# Single replacements in an antibody Fv against a bacterial helix-turn-helix protein

The starting design is an antibody Fv that sits with both its heavy and light chains against a bacterial helix-turn-helix type 11 domain-containing protein. All structures and binding outcomes described here are computed, not measured.

Target sequence: MLWEEEVARLRQGEYEQRVWQVFSILQRHRSGLREQEIAEMLGWHRRSVNNYLHELEDQNRAYREGWLWFAE

Starting design: VH: QITLKESGPTLVKPTQTLTLTCTFSGFSLTEYNIGVSWIRQPPGKALEWLALIFYNDSKANNPSLKSRLTVTKDTSKNQVVLTMTNMDPVDTATYYCARLNEFLAFDYWGQGTLVTVSS VL: DIQMTQSPSSLSTSVGDRVTITCRASQGISNDLAWYQQKPGKAPKLLIYEASSLQSGVASRFSGSGSGTDFTFTISSLQPEDVATYFCQQVGRTTITFGQGTKLEIK

Computed backbone of the complex, before any changes:
């Protein structure tokens, strides 16, 4: 395994864990959350949270109504 | 270059339904996080948000006007349409369409169209 | 429904002066607040988004600060072309709300 391949695999694992953390927060807040509320709860950049939310949306695990996000 | 333009009638009689079309270019309403909104401004008064439609076809309407508003989109024509029922002279305003970006700010606006509601 | 209170409603000051305008929300809105400039007969122009981020192409004399409920917009040194109405915009849970505006004039 090339060093570059191992680093990429570790970063993918961290990405998937962060996606799961966003999903978990949505599950605990059934009334919906704005993207910036999620970013504040996790201490993450808004753009990163947006990327994780769209990953969940593409997986059919989250959806958006207006500016609020929900777990499926 | 991103542009938006409002079109529709400029004079409407009380009780009539207003239909306005926003035609835009330079972006697609299929792009993540992007929405198109209708916002009005009575002469000399504050802006009032009316309605919003997002890339995923989700919608939001001002709760105080919810029963009077319908917003739809035609992605292939780059158009968003507002319908507002039961117009009244207090609805006289300049009507804008504007693009909502990923930061929930309106970064591009149409020039606006003045709609007068009078008998 | 979130109430926005913008102050002052009008302001007359001199070229080169520092201008400060505030918006207060009745409930926390994180940093989901934007500032706009509007000149007579024109559509609004976005100046600041996310409370403090400067929109591309906007002069650096414009700035914003705040989080939660209290937000401030500043012009560090007023220029003649800055005569306009300025207002904030927030995103609540169910509505988008605009401040009533501050009319800025030069004396």

Numbering is sequential along each chain and follows no antibody scheme. Binder residues are labelled heavy or light, and numbered residues without either label belong to the target.

The target's Trp67 lies between the two chains, against heavy Trp49, Leu52, Phe54, Ala60 and Leu104 and light Val91 and Ile96. The first and second heavy loops meet the target's Asn50, His54, Glu57, Asp58 and Arg64 to Gly66. Light Asp32 forms salt bridges with Arg34 and Arg46, light Glu50 with Arg46, and light Arg93 with Glu37. Each candidate makes one replacement in the current lead, which is initially this design.

## Light glutamate 50 to glutamine

When light glutamate 50 to glutamine is introduced, predicted binding is weakened. The glutamate forms a salt bridge with the target's Arg46, whereas the candidate cannot be placed reliably. Glutamine is similar in size but neutral, so the lost charge is the likely cause.

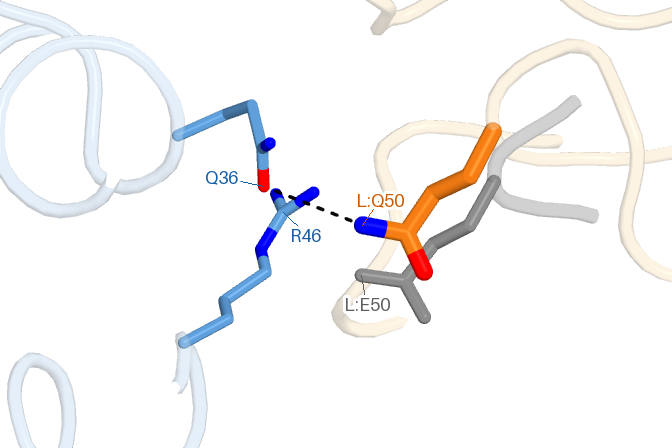
Light glutamate 50 to glutamine, with the old side chain in gray, the new one in orange, and target Gln36 and Arg46 in blue. Here and below, any dashes link polar atoms that lie close in one sampled model; the text counts only contacts that most of the models share.

## Light glycine 92 to glutamine

Carrying light glycine 92 to glutamine, the binder is expected to attach about as firmly as the current lead. Both residues hydrogen-bond to Trp67 through their backbone, which probably explains why the side chain matters little. Light Arg93 gains a hydrogen bond to the target's Ser31 backbone, but the lead stays unchanged.

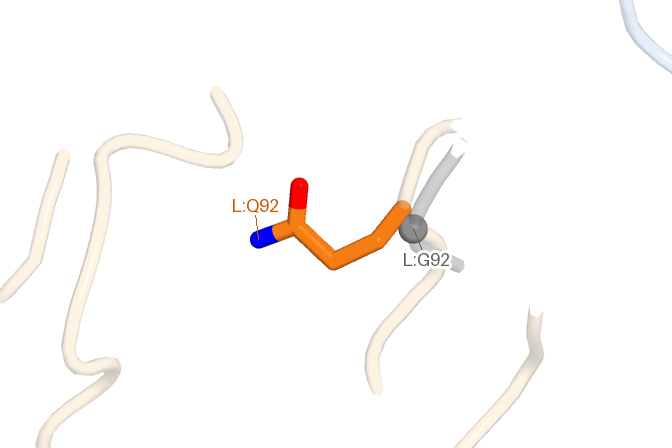
Light glycine 92 to glutamine, with no target residue close enough to be drawn.

## Heavy leucine 104 to phenylalanine

If we introduce heavy leucine 104 to phenylalanine, the prediction is looser binding. The ring keeps leucine's contact with Trp67 and also reaches Arg46. Despite some gains elsewhere, heavy Asn33 and heavy Asn56 lose their hydrogen bonds to Arg64, suggesting that the extra bulk disturbs the fit of neighboring loops.

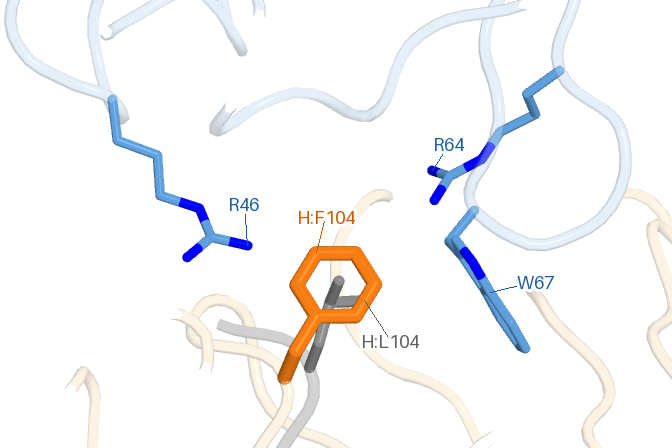
Heavy leucine 104 to phenylalanine, with target Arg46, Arg64 and Trp67.

## Light serine 30 to lysine

Light serine 30 to lysine is predicted to make the Fv a looser binder than the current lead. Serine hydrogen-bonds to Arg34 and Glu40 and rests against Gln36. Lysine forms a salt bridge with Glu40, but both this position and the light Ile29 backbone lose their bonds to Arg34. A long, positive side chain may sit poorly so near that arginine.

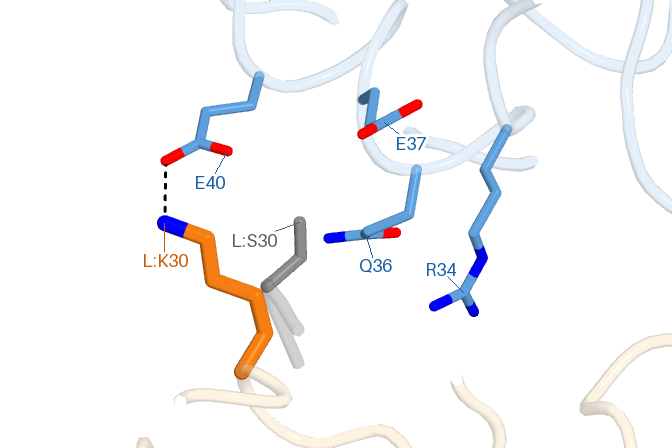
Light serine 30 to lysine, with target Arg34, Gln36, Glu37 and Glu40.

## Light aspartate 32 to lysine

Light aspartate 32 to lysine is strongly unfavorable for predicted binding. The aspartate pairs with both Arg34 and Arg46, and with lysine no dependable bound arrangement emerges. Reversing the charge presumably turns attraction to these arginines into repulsion.

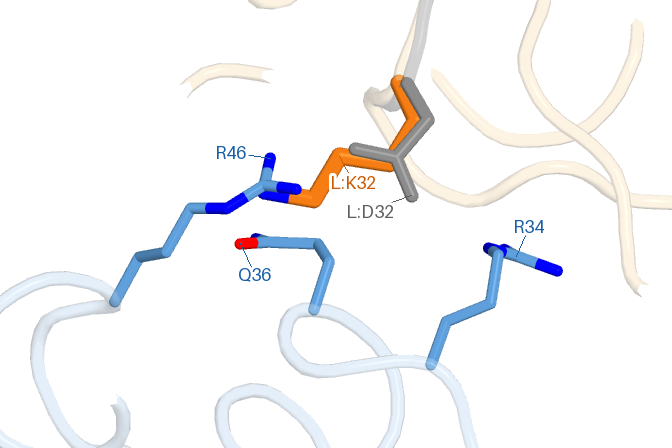
Light aspartate 32 to lysine, laid onto the earlier design's pose, with target Arg34, Gln36 and Arg46.

## Light glutamate 50 to threonine

With light glutamate 50 to threonine included, the binder is expected to underperform the current lead. The salt bridge with Arg46 gives way to a glancing contact. Threonine and glutamine differ in shape but both lack a charge, which supports the inference that this position needs an acid.

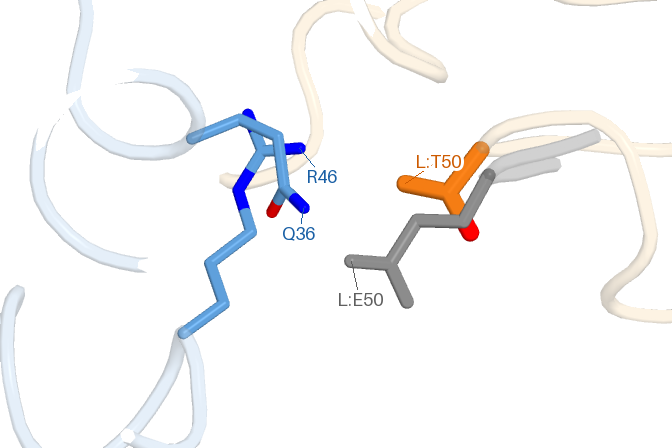
Light glutamate 50 to threonine, with target Gln36 and Arg46.

## Heavy tyrosine 32 to arginine

When heavy tyrosine 32 to arginine is introduced, modelled binding is improved. Tyrosine lies against His54 and hydrogen-bonds to Asp58. Arginine keeps that packing, hydrogen-bonds to His54 and forms salt bridges with Glu57 and Asp58, while its backbone bonds to Arg64. Matching this acidic helix face appears to outweigh contacts lost by heavy Asn33 and heavy Tyr55. This candidate becomes the current lead.

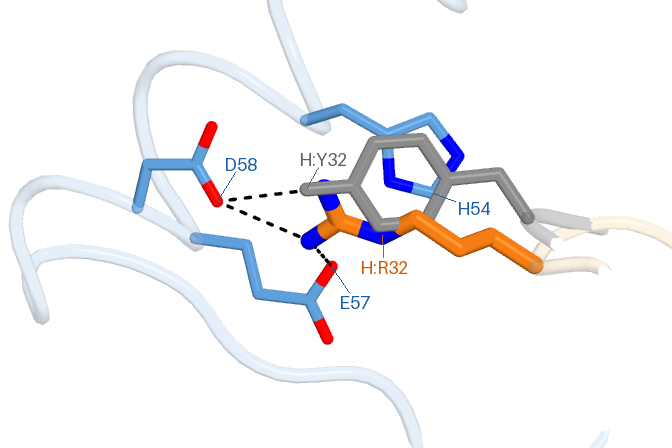
Heavy tyrosine 32 to arginine, with target His54, Glu57 and Asp58.

## Heavy phenylalanine 54 to tryptophan

Carrying heavy phenylalanine 54 to tryptophan, the binder is predicted to attach with about equal firmness. In the current lead, the phenylalanine rests on Arg64 and Gly66. Tryptophan does likewise and adds a hydrogen bond to the Gly66 backbone, but heavy Tyr55 loses its packing against Arg64. These changes may cancel, and the replacement is not kept.

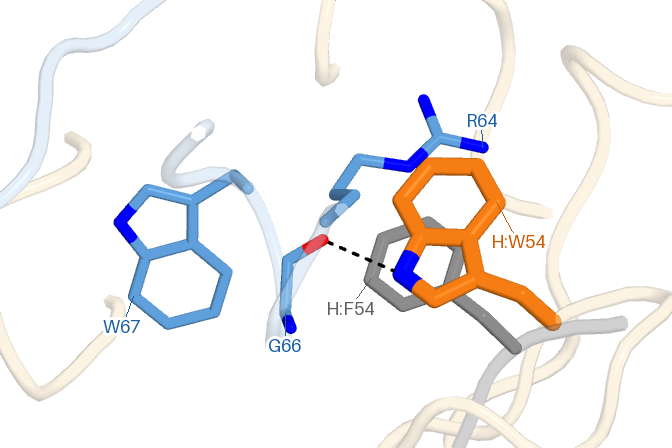
Heavy phenylalanine 54 to tryptophan, with target Arg64, Gly66 and Trp67.

## Heavy asparagine 33 to aspartate

If we introduce heavy asparagine 33 to aspartate, the computed result is tighter binding. Aspartate preserves the hydrogen bonds to Asn50 and His54, and adds packing against His54 and a salt bridge with Arg64. Gaining a charge with little change in shape plausibly accounts for the benefit, although heavy Arg32 loses its links to Glu57 and Arg64. The replacement joins heavy Arg32 in the current lead.

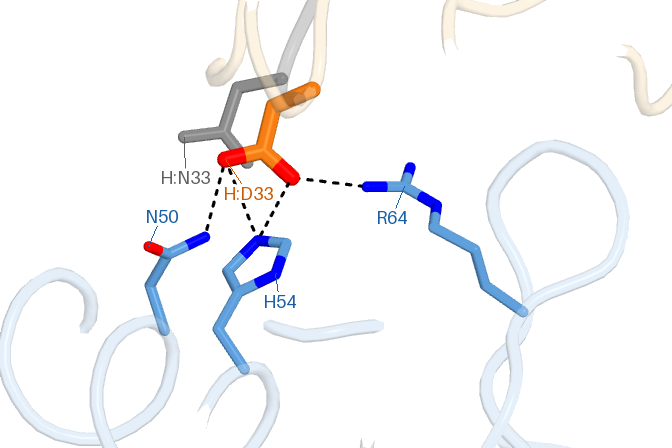
Heavy asparagine 33 to aspartate, with target Asn50, His54 and Arg64.

## Light serine 30 to leucine

Light serine 30 to leucine makes predicted binding neither tighter nor looser. Leucine trades serine's hydrogen bonds to Arg34 and Glu40 for packing along Gln36, Glu37 and Glu40. Since a larger neutral residue is tolerated, lysine's penalty may reflect its charge or reach more than the loss of those bonds. The lead keeps serine.

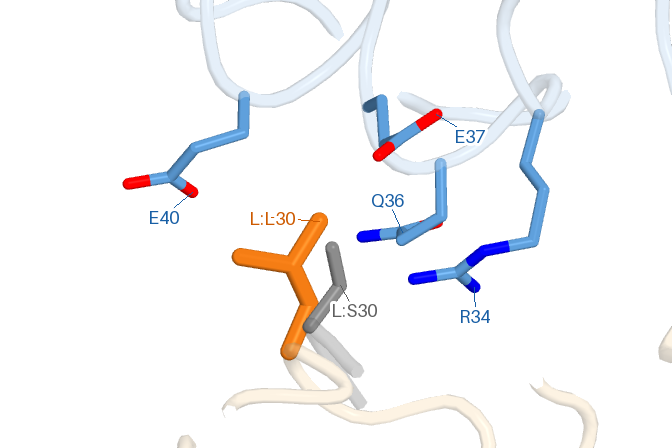
Light serine 30 to leucine, with target Arg34, Gln36, Glu37 and Glu40.

## Light threonine 94 to asparagine

Light threonine 94 to asparagine is neutral for modelled binding. Either residue only grazes Trp67, so this exchange of small polar side chains probably has little to act on. Contacts gained elsewhere bring no clear benefit, and threonine stays.

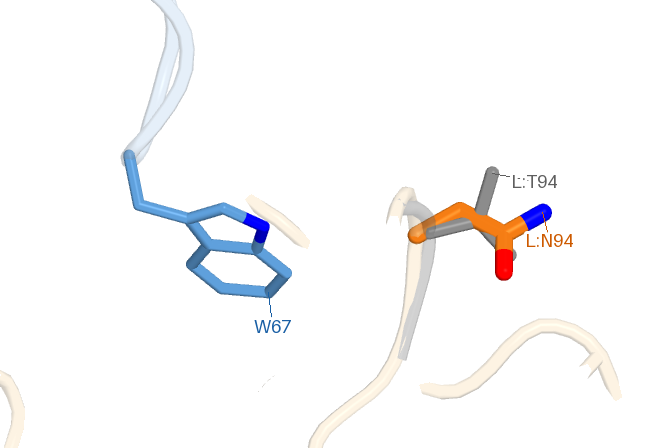
Light threonine 94 to asparagine, with target Trp67.

## Heavy arginine 32 to tryptophan

With heavy arginine 32 to tryptophan included, the binder is predicted to fall behind the current lead. Tryptophan still lies against His54 but cannot form arginine's salt bridge with Asp58. Both aromatic residues tried here fare worse than arginine, which points to positive charge as the advantage.

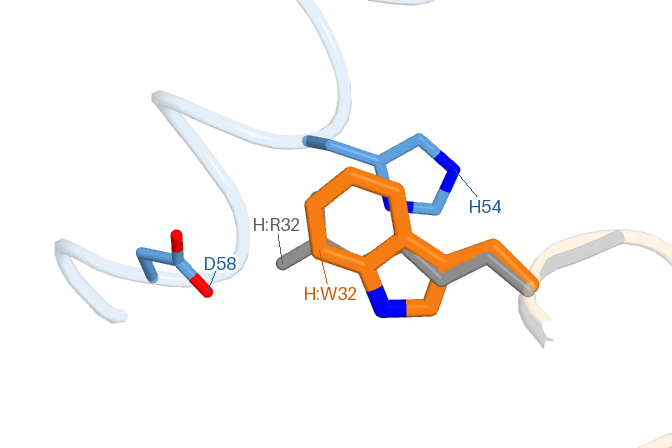
Heavy arginine 32 to tryptophan, with target His54 and Asp58.

## Heavy phenylalanine 54 to isoleucine

When heavy phenylalanine 54 to isoleucine is introduced, predicted binding is strengthened. At this stage the ring contacts Gly66 and Trp67, whereas isoleucine contacts Arg64 and Gly66. Heavy Leu52 gains packing against Gly66, and heavy Tyr55 against Glu57. As the larger tryptophan brings no gain, a smaller branched side chain may let the loop settle better, even though heavy Asp33 now lies near the like-charged Glu35. This candidate becomes the current lead.

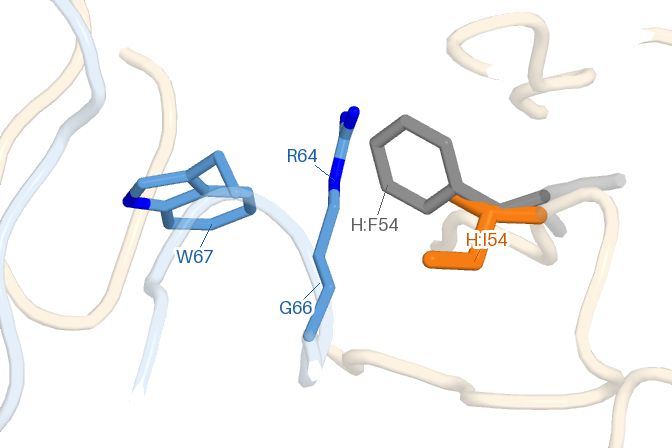
Heavy phenylalanine 54 to isoleucine, with target Arg64, Gly66 and Trp67.

## Heavy serine 58 to arginine

Carrying heavy serine 58 to arginine, the binder is expected to hold the target about as firmly as before. Arginine keeps the Glu65 contact and exchanges a hydrogen bond to the Gly66 backbone for packing against Tyr63 and a salt bridge with Glu72. Meanwhile, heavy Asp33 loses its salt bridge with Arg64 but escapes Glu35. Gains and losses seem to balance, and serine is retained.

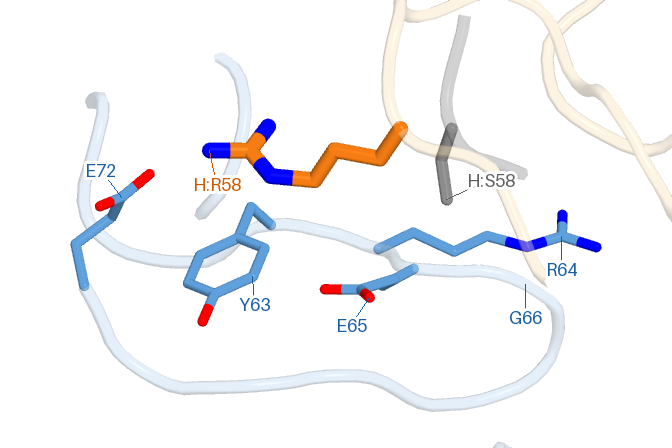
Heavy serine 58 to arginine, with target Tyr63, Arg64, Glu65, Gly66 and Glu72.

## Heavy leucine 52 to phenylalanine

If we introduce heavy leucine 52 to phenylalanine, we see looser predicted binding. Both side chains contact Gly66 and Trp67. Heavy Asp33 loses its Arg64 salt bridge and His54 packing, but the preceding candidate loses these without penalty, so the contacts do not clearly explain the result.

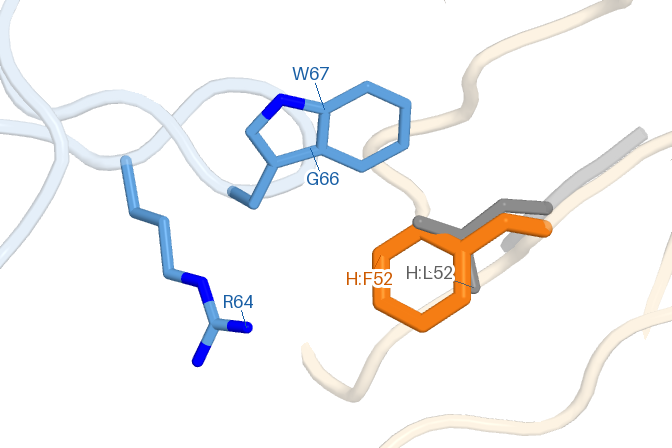
Heavy leucine 52 to phenylalanine, with target Arg64, Gly66 and Trp67.

## Heavy glutamate 102 to glutamine

Heavy glutamate 102 to glutamine is expected to make the Fv neither a tighter nor a looser binder. The glutamate pairs with Arg47 in the starting design, but in the current lead it only brushes Glu35 and Arg46, as does glutamine. A charge without a close partner appears dispensable. The lead is unchanged.

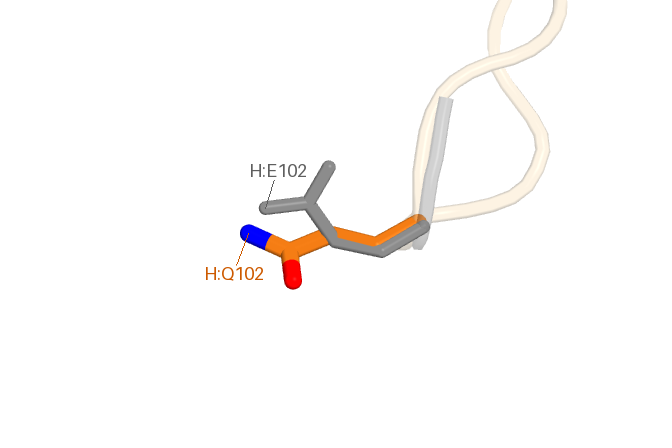
Heavy glutamate 102 to glutamine, with no target residue near enough to be drawn.

## Heavy lysine 59 to asparagine

Heavy lysine 59 to asparagine is neutral for computed binding. Neither residue makes a consistent contact with the target. Heavy Asp33 again loses its Arg64 salt bridge, along with its proximity to Glu35, at no evident net cost. The replacement is not carried forward.

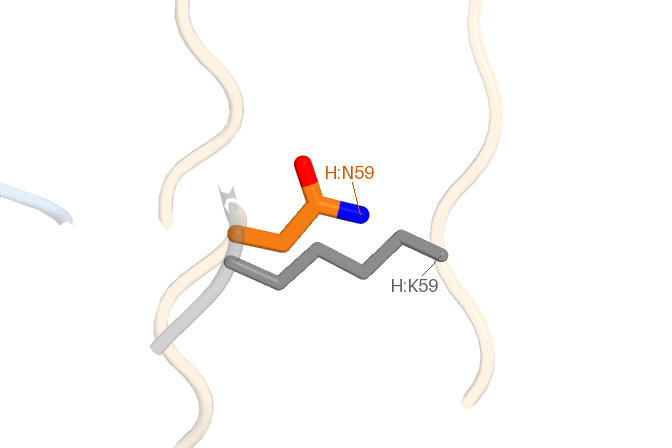
Heavy lysine 59 to asparagine, with no target residue within drawing range.

## Heavy aspartate 33 to threonine

With heavy aspartate 33 to threonine included, the binder is predicted to underperform the current lead. Threonine makes only faint contact with Asn50 and Arg64, giving up the hydrogen bonds to Asn50 and His54, the His54 packing and the Arg64 salt bridge. Other candidates tolerate losing that packing and salt bridge, so the hydrogen bonds, which asparagine also makes, are probably an important part of the loss.

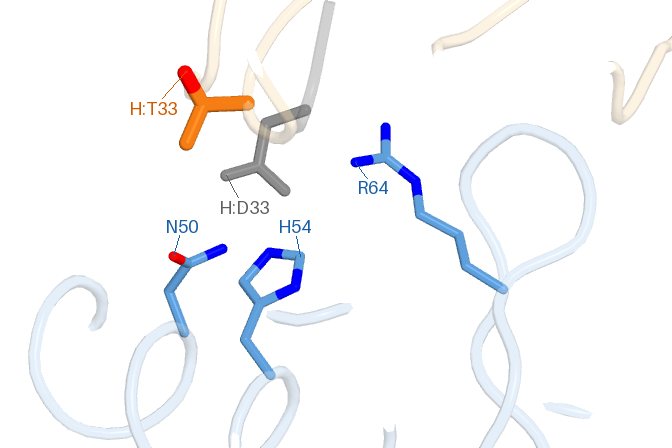
Heavy aspartate 33 to threonine, with target Asn50, His54 and Arg64.

## The design with heavy Arg32, Asp33 and Ile54

The best design combines three heavy-chain replacements: tyrosine 32 to arginine, asparagine 33 to aspartate and phenylalanine 54 to isoleucine. It is predicted to bind far better than the starting design, and its interface is modelled with confidence.

Final design: VH: QITLKESGPTLVKPTQTLTLTCTFSGFSLTERDIGVSWIRQPPGKALEWLALIIYNDSKANNPSLKSRLTVTKDTSKNQVVLTMTNMDPVDTATYYCARLNEFLAFDYWGQGTLVTVSS VL: DIQMTQSPSSLSTSVGDRVTITCRASQGISNDLAWYQQKPGKAPKLLIYEASSLQSGVASRFSGSGSGTDFTFTISSLQPEDVATYFCQQVGRTTITFGQGTKLEIK

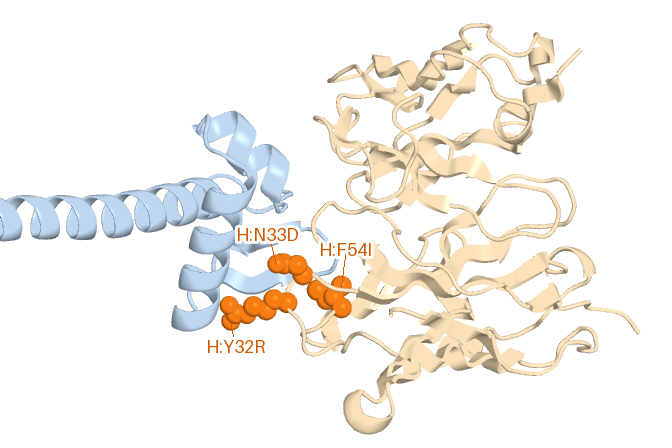
The final complex, with the target in pale blue, the binder in pale orange and the side chains that differ from the start as orange spheres.

## What the predictions favor against this target

The predictions favor charges matched to each local patch of the target. Light Asp32 and light Glu50 supply acids for the patch formed by Arg34 and Arg46, and heavy Arg32 supplies a base for Glu57 and Asp58. Heavy position 33 does best with aspartate, which hydrogen-bonds to Asn50 and His54 and can also pair with Arg64.

Around Gly66 and Trp67, they favor aliphatic side chains of moderate size: leucine at heavy 52 and 104, and isoleucine at heavy 54. Heavy Trp49 and Ala60 and light Val91 and Ile96 complete the hydrophobic surround of the target's Trp67, though no candidate varies them. The replacements tried at light 92 and 94 and heavy 58, 59 and 102 make little difference, even when they add contacts.

The predictions argue against neutralizing light Glu50, reversing the charge of light Asp32, and placing lysine at light 30 or threonine at heavy 33. They also disfavor aromatic rings in place of heavy Arg32, heavy Leu52 or heavy Leu104.